The target was the type VI secretion system tube protein Hcp from Plastoroseomonas.

Target sequence: MPILMKFEGSDGTVDSQGYDKYILLEDVEWGVERNLDSVGADANNRARPTVQHVKIVKLLDFATSNLMNELLTNKLNRSVIIDWVRTNKTGQLEAYARLTLTDSTMTKYKLAMAGDRPVDTWMIGFKQFELKTWTWSNDSAGDSASANYDLYQGR

Starting minibinder sequence: DDEFALDQGEMEKIMEKLNALVEKQNIEAIEEFKKELQKILKKLKEAYDEDEGNEQIARQIYILENILDLLETMLKVLKEEEEEDDDDDDDDD

Predicted starting complex, target first:
């Protein structure tokens, strides 16, 4: 199932309806954790979570130069949308999960070969995120639920 | 043997050198590597003209064109930083 990204100011090669000029991703790694002290468990339940930067993996393509420019010029306050998509019963792409990153910046780049394919790895930092998911009933999108967090405010 | 396509080891050396250039950001080294890749790309395009069905050569042309575009972007940004760091009135002297 494809993962599609819109990075503000950086066009990709996707030309699917609803996702024109999105960047095709091969993988996304992201996590949130909170360490709990085994002593004084109630005090640890108030500890702020640690929110990881988002790691994305894509094939080297046209978008690489634009994202490199983001990194090298230290551009800030970018909007980033990452959609996990599926094909609905009419053959159209619809998101079943969406990660929206607010006030984002590109922070790291690494290139490697994966077999015979050159692969770009990028890290994205951000001030806020929203993770949105949809329910599915009879192959149609239903209700959605979301979680939001502001890293600077800790809420 | 003298195949026109780059082998795995040659591609990996290109990637390693690119990563090093990204880290060190040396304009002269980037320009030198760009010239080296332009020569390789020219040979690949000539080989592709003789064997237009060769998907491996076509893929390598695509990869090198994107790497060259990446090197051009790096040069543009680094040369602009050099111009902005020219201390015309900041009393850094």
């Amino acid at each position: 199932m494809p993962i599609l990204m819109k990075f503000e100011g950086s066009d990709g090669t996707v030309d699917s309806q609803g996702y024109d000029k999105y960047i095709l991703l091969e993988d996304v790694e992201w996590g949130v954790e909170r360490n709990l002290d085994s002593v004084g468990a109630d005090a640890n339940n108030r500890a702020r979570p640690t929110v990881q930067h988002v790691k994305i993996v894509k094939l080297l393509d046209f978008a690489t130069s634009n994202l490199m420019n983001e990194l090298l010029t230290n551009k800030l306050n970018r909007s980033v949308i990452i959609d996990w998509v599926r094909t609905n019963k009419t053959g159209q792409l619809e998101a079943y999960a969406r990660l929206t990153l607010t006030d984002s910046t590109m922070t790291k780049y690494k290139l490697a070969m994966a077999g015979d394919r050159p692969v770009d790895t990028w890290m994205i930092g951000f001030k806020q995120f929203e993770l949105k998911t949809w329910t599915w009933s009879n192959d149609s999108a239903g209700d959605s639920a979301s979680a939001n967090y502001d890293l600077y405010q800790g809420r | 043997d003298d195949e026109f396509a780059l082998d795995q080891g040659e591609m990996e050396k290109i990637m390693e050198k690119l990563n090093a250039l990204v880290e060190k950001q040396n304009i002269e080294a980037i320009e030198e590597f760009k010239k080296e890749l332009q020569k390789i790309l020219k040979k690949l395009k000539e080989a592709y003209d003789e064997d237009e069905g060769n998907e491996q050569i076509a893929r390598q042309i695509y990869i090198l064109e994107n790497i060259l575009d990446l090197l051009e972007t790096m040069l543009k940004v680094l040369k602009e930083e050099e111009e902005e760091d020219d201390d015309d009135d900041d009393d850094d002297d």

Nothing was measured in the laboratory, and every structure and outcome described here came from computational prediction.

The first candidate carried N19L, in helix 1 of the binder, and was predicted to bind about as well as the starting design. The asparagine had rested against the target's L111 and formed a hydrogen bond with its backbone. Leucine kept the packing but could not make that bond, and elsewhere the binder's R59 came close to the like-charged R117 of the target. A nonpolar side chain of similar size may have made up for the missing bond. The starting design remained the incumbent.

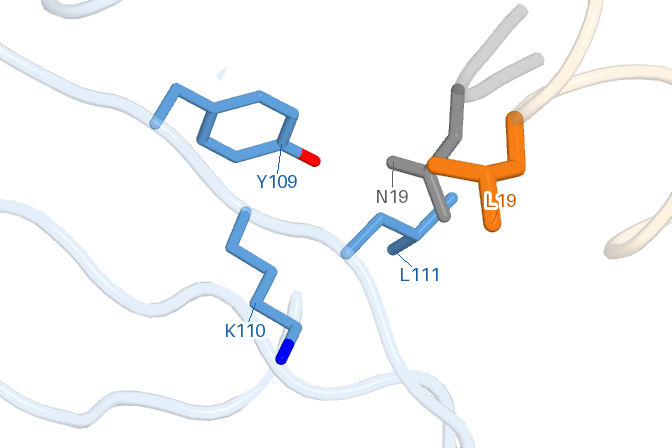
N19L beside target residues Y109, K110 and L111, with the old side chain in gray, the new one in orange and the target's residues in blue. In every panel, a dashed line is a polar contact in that particular model; some don't hold up in repeat predictions, and the text doesn't count them.

E12A, nearer the start of the same helix, also left the modelled interaction essentially unchanged. Glutamate had only grazed the target's M113, and alanine did likewise. A distant contact between the binder's T73 and the target's S65 disappeared at no evident cost. The acidic group appeared to contribute little, and the mutation was not retained.

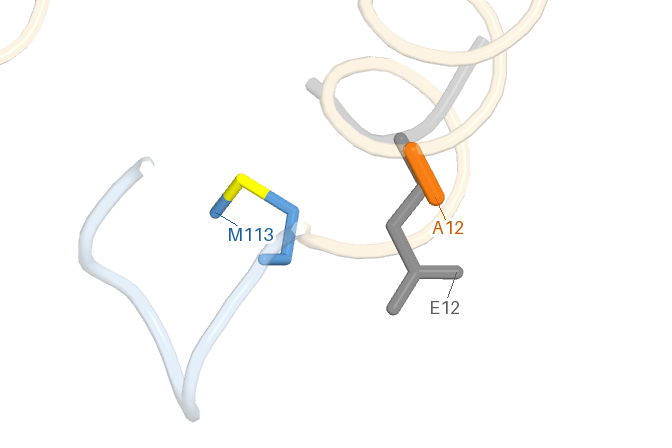
E12A with the target's M113.

M15A, also in helix 1, produced a far better predicted binder. Methionine had reached three nonpolar target residues, L111, M113 and P118, whereas alanine touched only L111. The binder's T73 again lost contact with the target's S65, but two other binder residues joined the interface: M11 settled against the target's M113, and I67 against its L111. The long methionine had plausibly acted as a spacer, so that shortening it let the surrounding side chains meet the target's strand. This candidate became the incumbent.

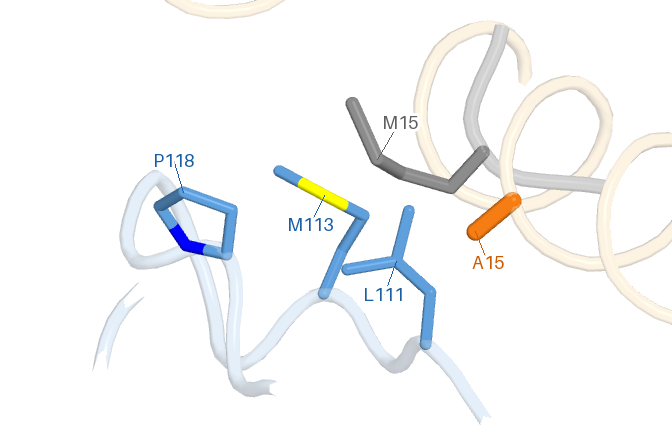
M15A with target residues L111, M113 and P118.

With N19Q added to the new incumbent, the modelled interaction became much weaker. N19 had been lying against the target's K110 while hydrogen bonding to the backbone of L111. The glutamine variant could not be placed on the target with confidence, so its contacts were unknown. Glutamine offers the same amide on a chain one carbon longer, and that extra reach may have been hard to accommodate so near the strand.

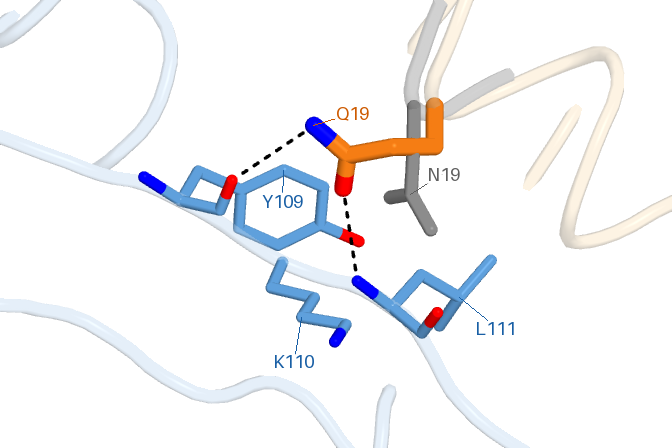
N19Q with target residues Y109, K110 and L111.

The next candidate, A15H, underperformed the incumbent by a wide margin in silico. Alanine had made a compact contact with the target's L111, while histidine yielded no reliable model of the complex. A rigid, polar ring was probably a poor match for a nonpolar site where removing bulk had already helped. Alanine was kept.

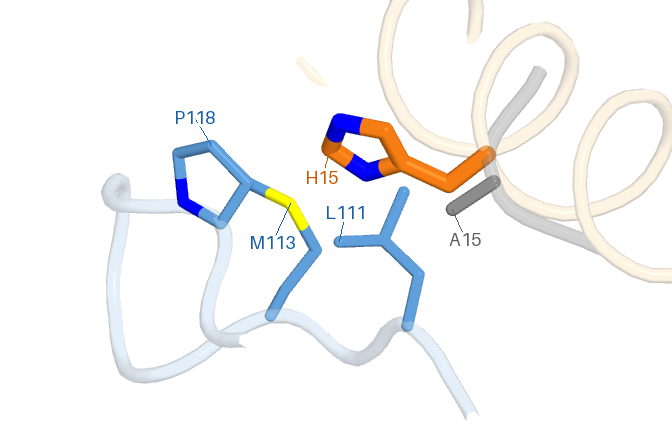
A15H with target residues L111, M113 and P118.

I63L, in the binder's helix 3, was predicted to weaken binding. Both isomers leaned on the target's P118, so the contacts did not explain the loss. Isoleucine branches closer to the backbone than leucine does, and the difference may have lain in how closely each shape fitted the proline ring.

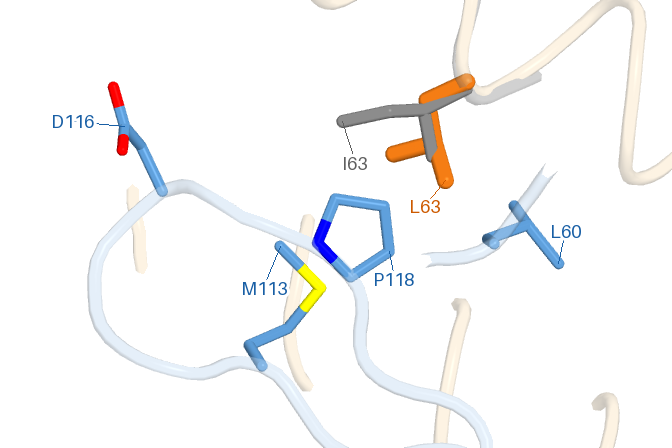
I63L with target residues L60, M113, D116 and P118.

Further along helix 3, L70Y gave a much poorer predicted binder. Leucine had nestled against T64 and M68 in a helix of the target, but with tyrosine the bound arrangement became too uncertain to interpret. Where two helices lie close together, a large aromatic ring can force them apart, and such crowding was a likely cause here.

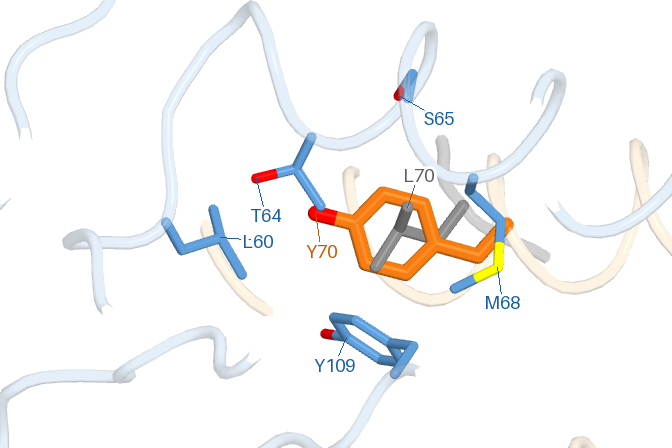
L70Y with target residues L60, T64, S65, M68 and Y109.

E80K reversed a charge toward the end of helix 3 and made no appreciable difference in silico. Neither glutamate nor lysine held a lasting contact with the target, which was consistent with a position outside the binding surface. The incumbent stood.

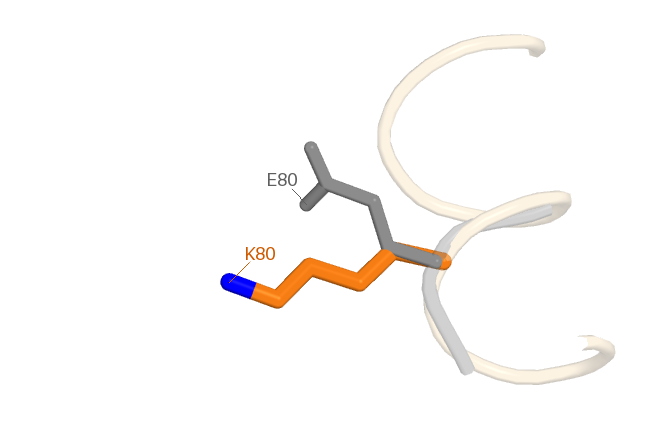
E80K, with no target residue near enough to be drawn.

When M74W was introduced into helix 3, the modelled interaction weakened sharply. Methionine had lain against the target's L72, and the tryptophan variant had no dependable binding geometry. Both side chains are hydrophobic, but methionine is slender and can bend around a neighbor. The broad, rigid indole presumably needed more room than the site offered.

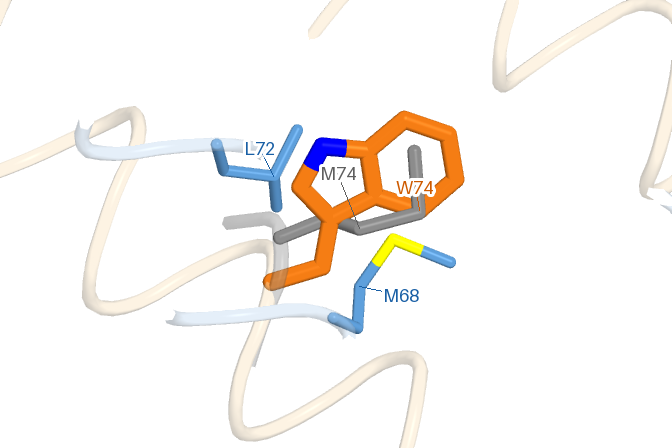
M74W with target residues M68 and L72.

E36K, in the binder's helix 2, performed on a par with the incumbent in silico. This position made no persistent contact with the target before or after the mutation. As at position 80, a charge reversal away from the interface seemed to matter little, and it was not carried forward.

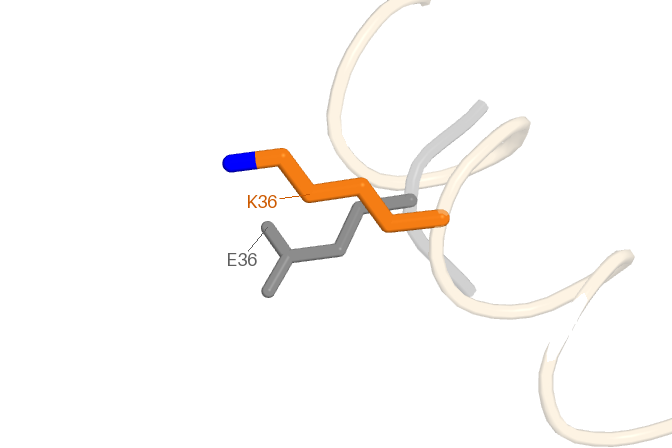
E36K, with no target residue within drawing distance.

The candidate bearing R59L, in helix 3, was a poorer predicted binder. In the incumbent, the arginine formed a salt bridge with D116 in a loop of the target. Leucine instead touched the neighboring R117, and the binder's I67 lost its contact with the target's L111. The new packing apparently could not replace the charge pair, which may also have helped to hold the helix in position. Arginine stayed.

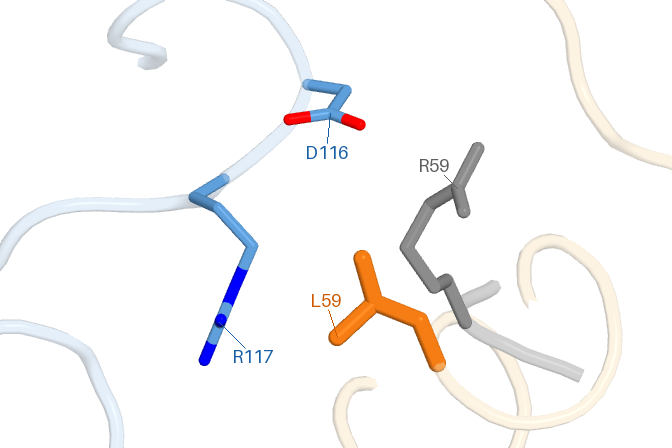
R59L with target residues D116 and R117.

M74F was predicted to weaken binding severely. In place of methionine's contact with the target's L72, there was again no trustworthy model of the complex. Phenylalanine is smaller than tryptophan and wholly nonpolar, so the two results together suggested that the difficulty lay in the stiff, flat shape of an aromatic ring.

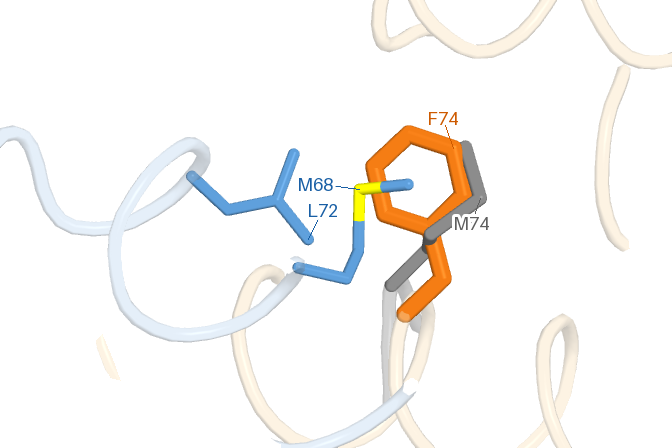
M74F with target residues M68 and L72.

A15Y made the modelled interaction far weaker. Whereas alanine touched only the target's L111, tyrosine reached L111, M113 and P118, just as the original methionine had. At the same time, the binder's M11 came away from the target's M113. Methionine, histidine and tyrosine had now all fared much worse than alanine, supporting the inference that this position needed to be small. A residue could touch more of the target and still spoil the fit of its neighbors.

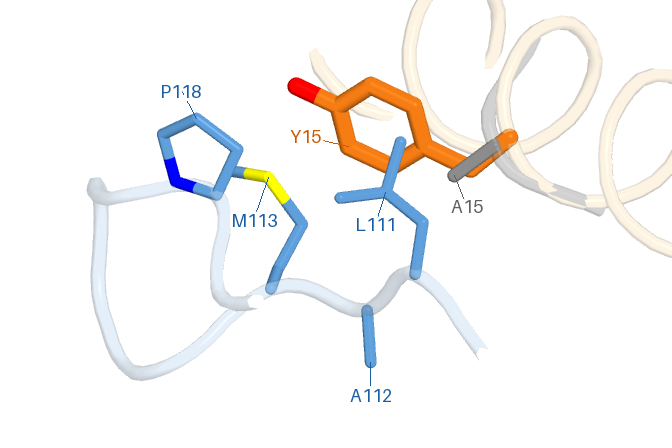
A15Y with target residues L111, A112, M113 and P118.

N19W likewise underperformed heavily in silico. Asparagine had packed against the target's K110 and hydrogen bonded to the L111 backbone, but the tryptophan variant could not be positioned with any certainty. Leucine had been tolerated here without that bond, although in the earlier design that still carried M15. Taken together, the three substitutions suggested that limited space mattered more than the hydrogen bond alone.

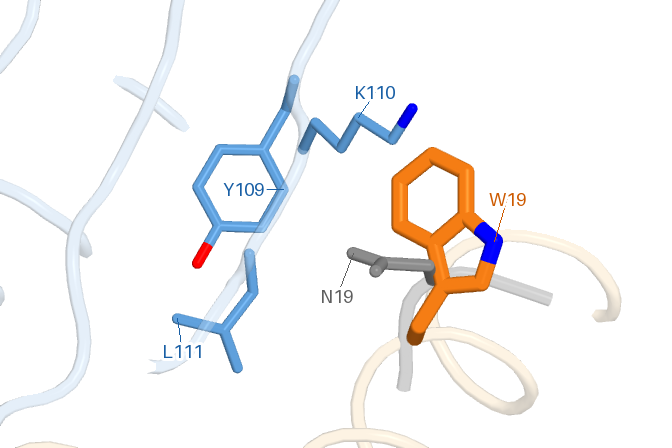
N19W with target residues Y109, K110 and L111.

V22S, about a turn further along helix 1, yielded a far poorer predicted binder. Valine had sat against the target's M68, while serine merely brushed M68 and Y109. The contact between the binder's I67 and the target's L111 was lost as well. A small hydroxyl-bearing side chain probably left this hydrophobic patch underfilled, so the benefit of trimming seen at position 15 did not extend here.

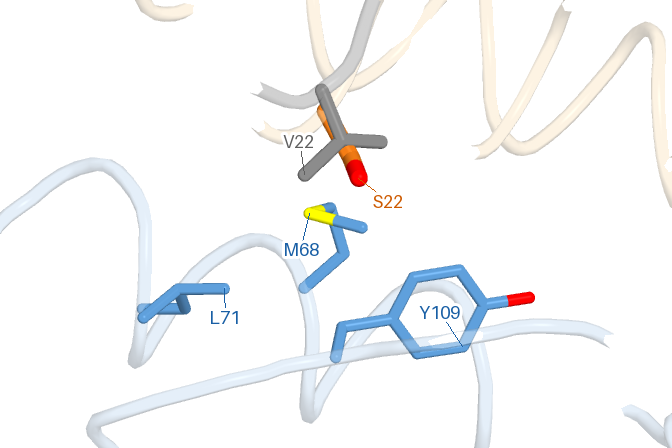
V22S with target residues M68, L71 and Y109.

With I63V, the modelled interaction grew weaker. Valine still met the target's P118, as isoleucine had, and the contacts again offered no clear explanation. Valine preserves the branching of isoleucine but lacks one carbon, whereas leucine preserves the size and moves the branch. Since both fell short, the site seemed to favor isoleucine's particular combination of length and shape.

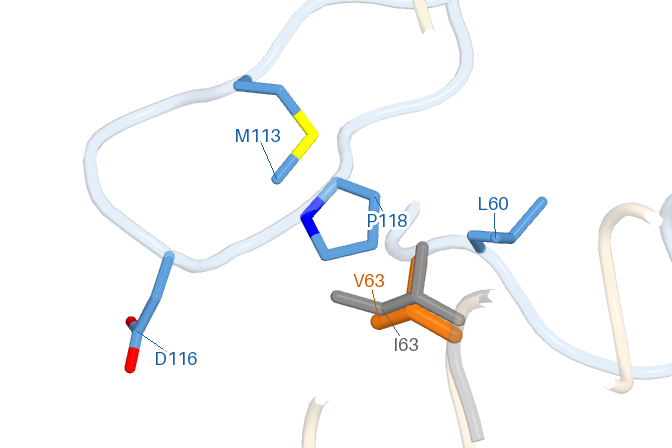
I63V with target residues L60, M113, D116 and P118.

The candidate carrying L70T outperformed the incumbent in silico. Leucine had contacted the target's T64 and M68, and threonine retained only M68. Contacts were gained elsewhere, however: the binder's L18 met the target's Y109, I63 met the target's L60, and N66 formed a hydrogen bond to the backbone of the target's F62. Given the result with tyrosine, a reasonable reading was that a smaller residue let the binder seat more closely. No hydrogen bond from the threonine itself was seen. This candidate became the incumbent.

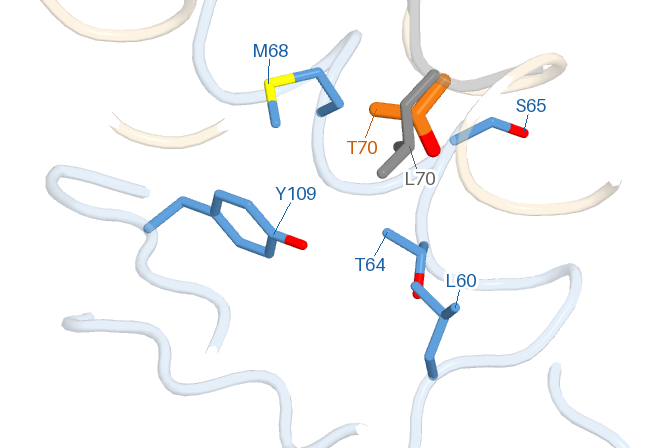
L70T with target residues L60, T64, S65, M68 and Y109.

The best design overall combined M15A and L70T. It was a far better predicted binder than the starting design, and its interface was modelled with confidence.

Final minibinder sequence: DDEFALDQGEMEKIAEKLNALVEKQNIEAIEEFKKELQKILKKLKEAYDEDEGNEQIARQIYILENILDTLETMLKVLKEEEEEDDDDDDDDD

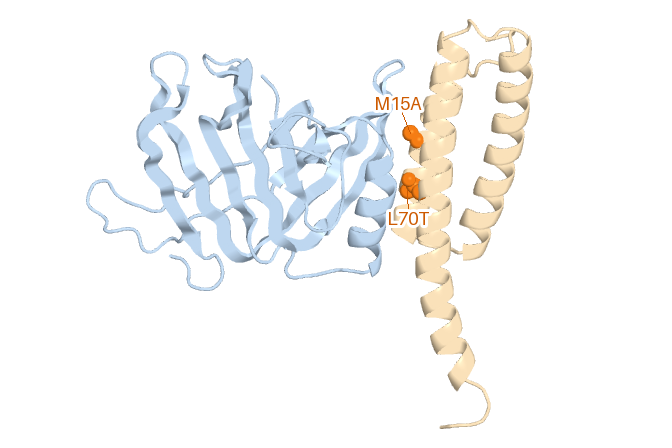
The whole final complex, with the target in pale blue, the binder in pale orange and the side chains that differ from the start as orange spheres.

For this target, the predictions favored a closely fitting, largely nonpolar surface built from the binder's helices 1 and 3. In helix 1, they preferred alanine at position 15, facing the target's L111, and a compact residue at 19, where asparagine could bond to that residue's backbone. Position 22 called for a hydrophobic side chain such as valine against the target's M68 and Y109. In helix 3, they favored arginine at 59 to pair with the target's D116, isoleucine at 63 against L60 and P118, a small threonine at 70 against M68, and a flexible methionine at 74 against M68 and L72. The binder's M11, L18, N66, I67, T73 and V77 also contacted the target, but were not varied.

The predictions argued against aromatic rings at binder positions 15, 19, 70 and 74, a longer amide at 19, serine at 22, loss of the charge at 59 and even conservative replacements at 63. They were indifferent to the changes tried at 12, 36 and 80. Above all, they favored small side chains at 15 and 70, which appeared to let the rest of the binder reach the target.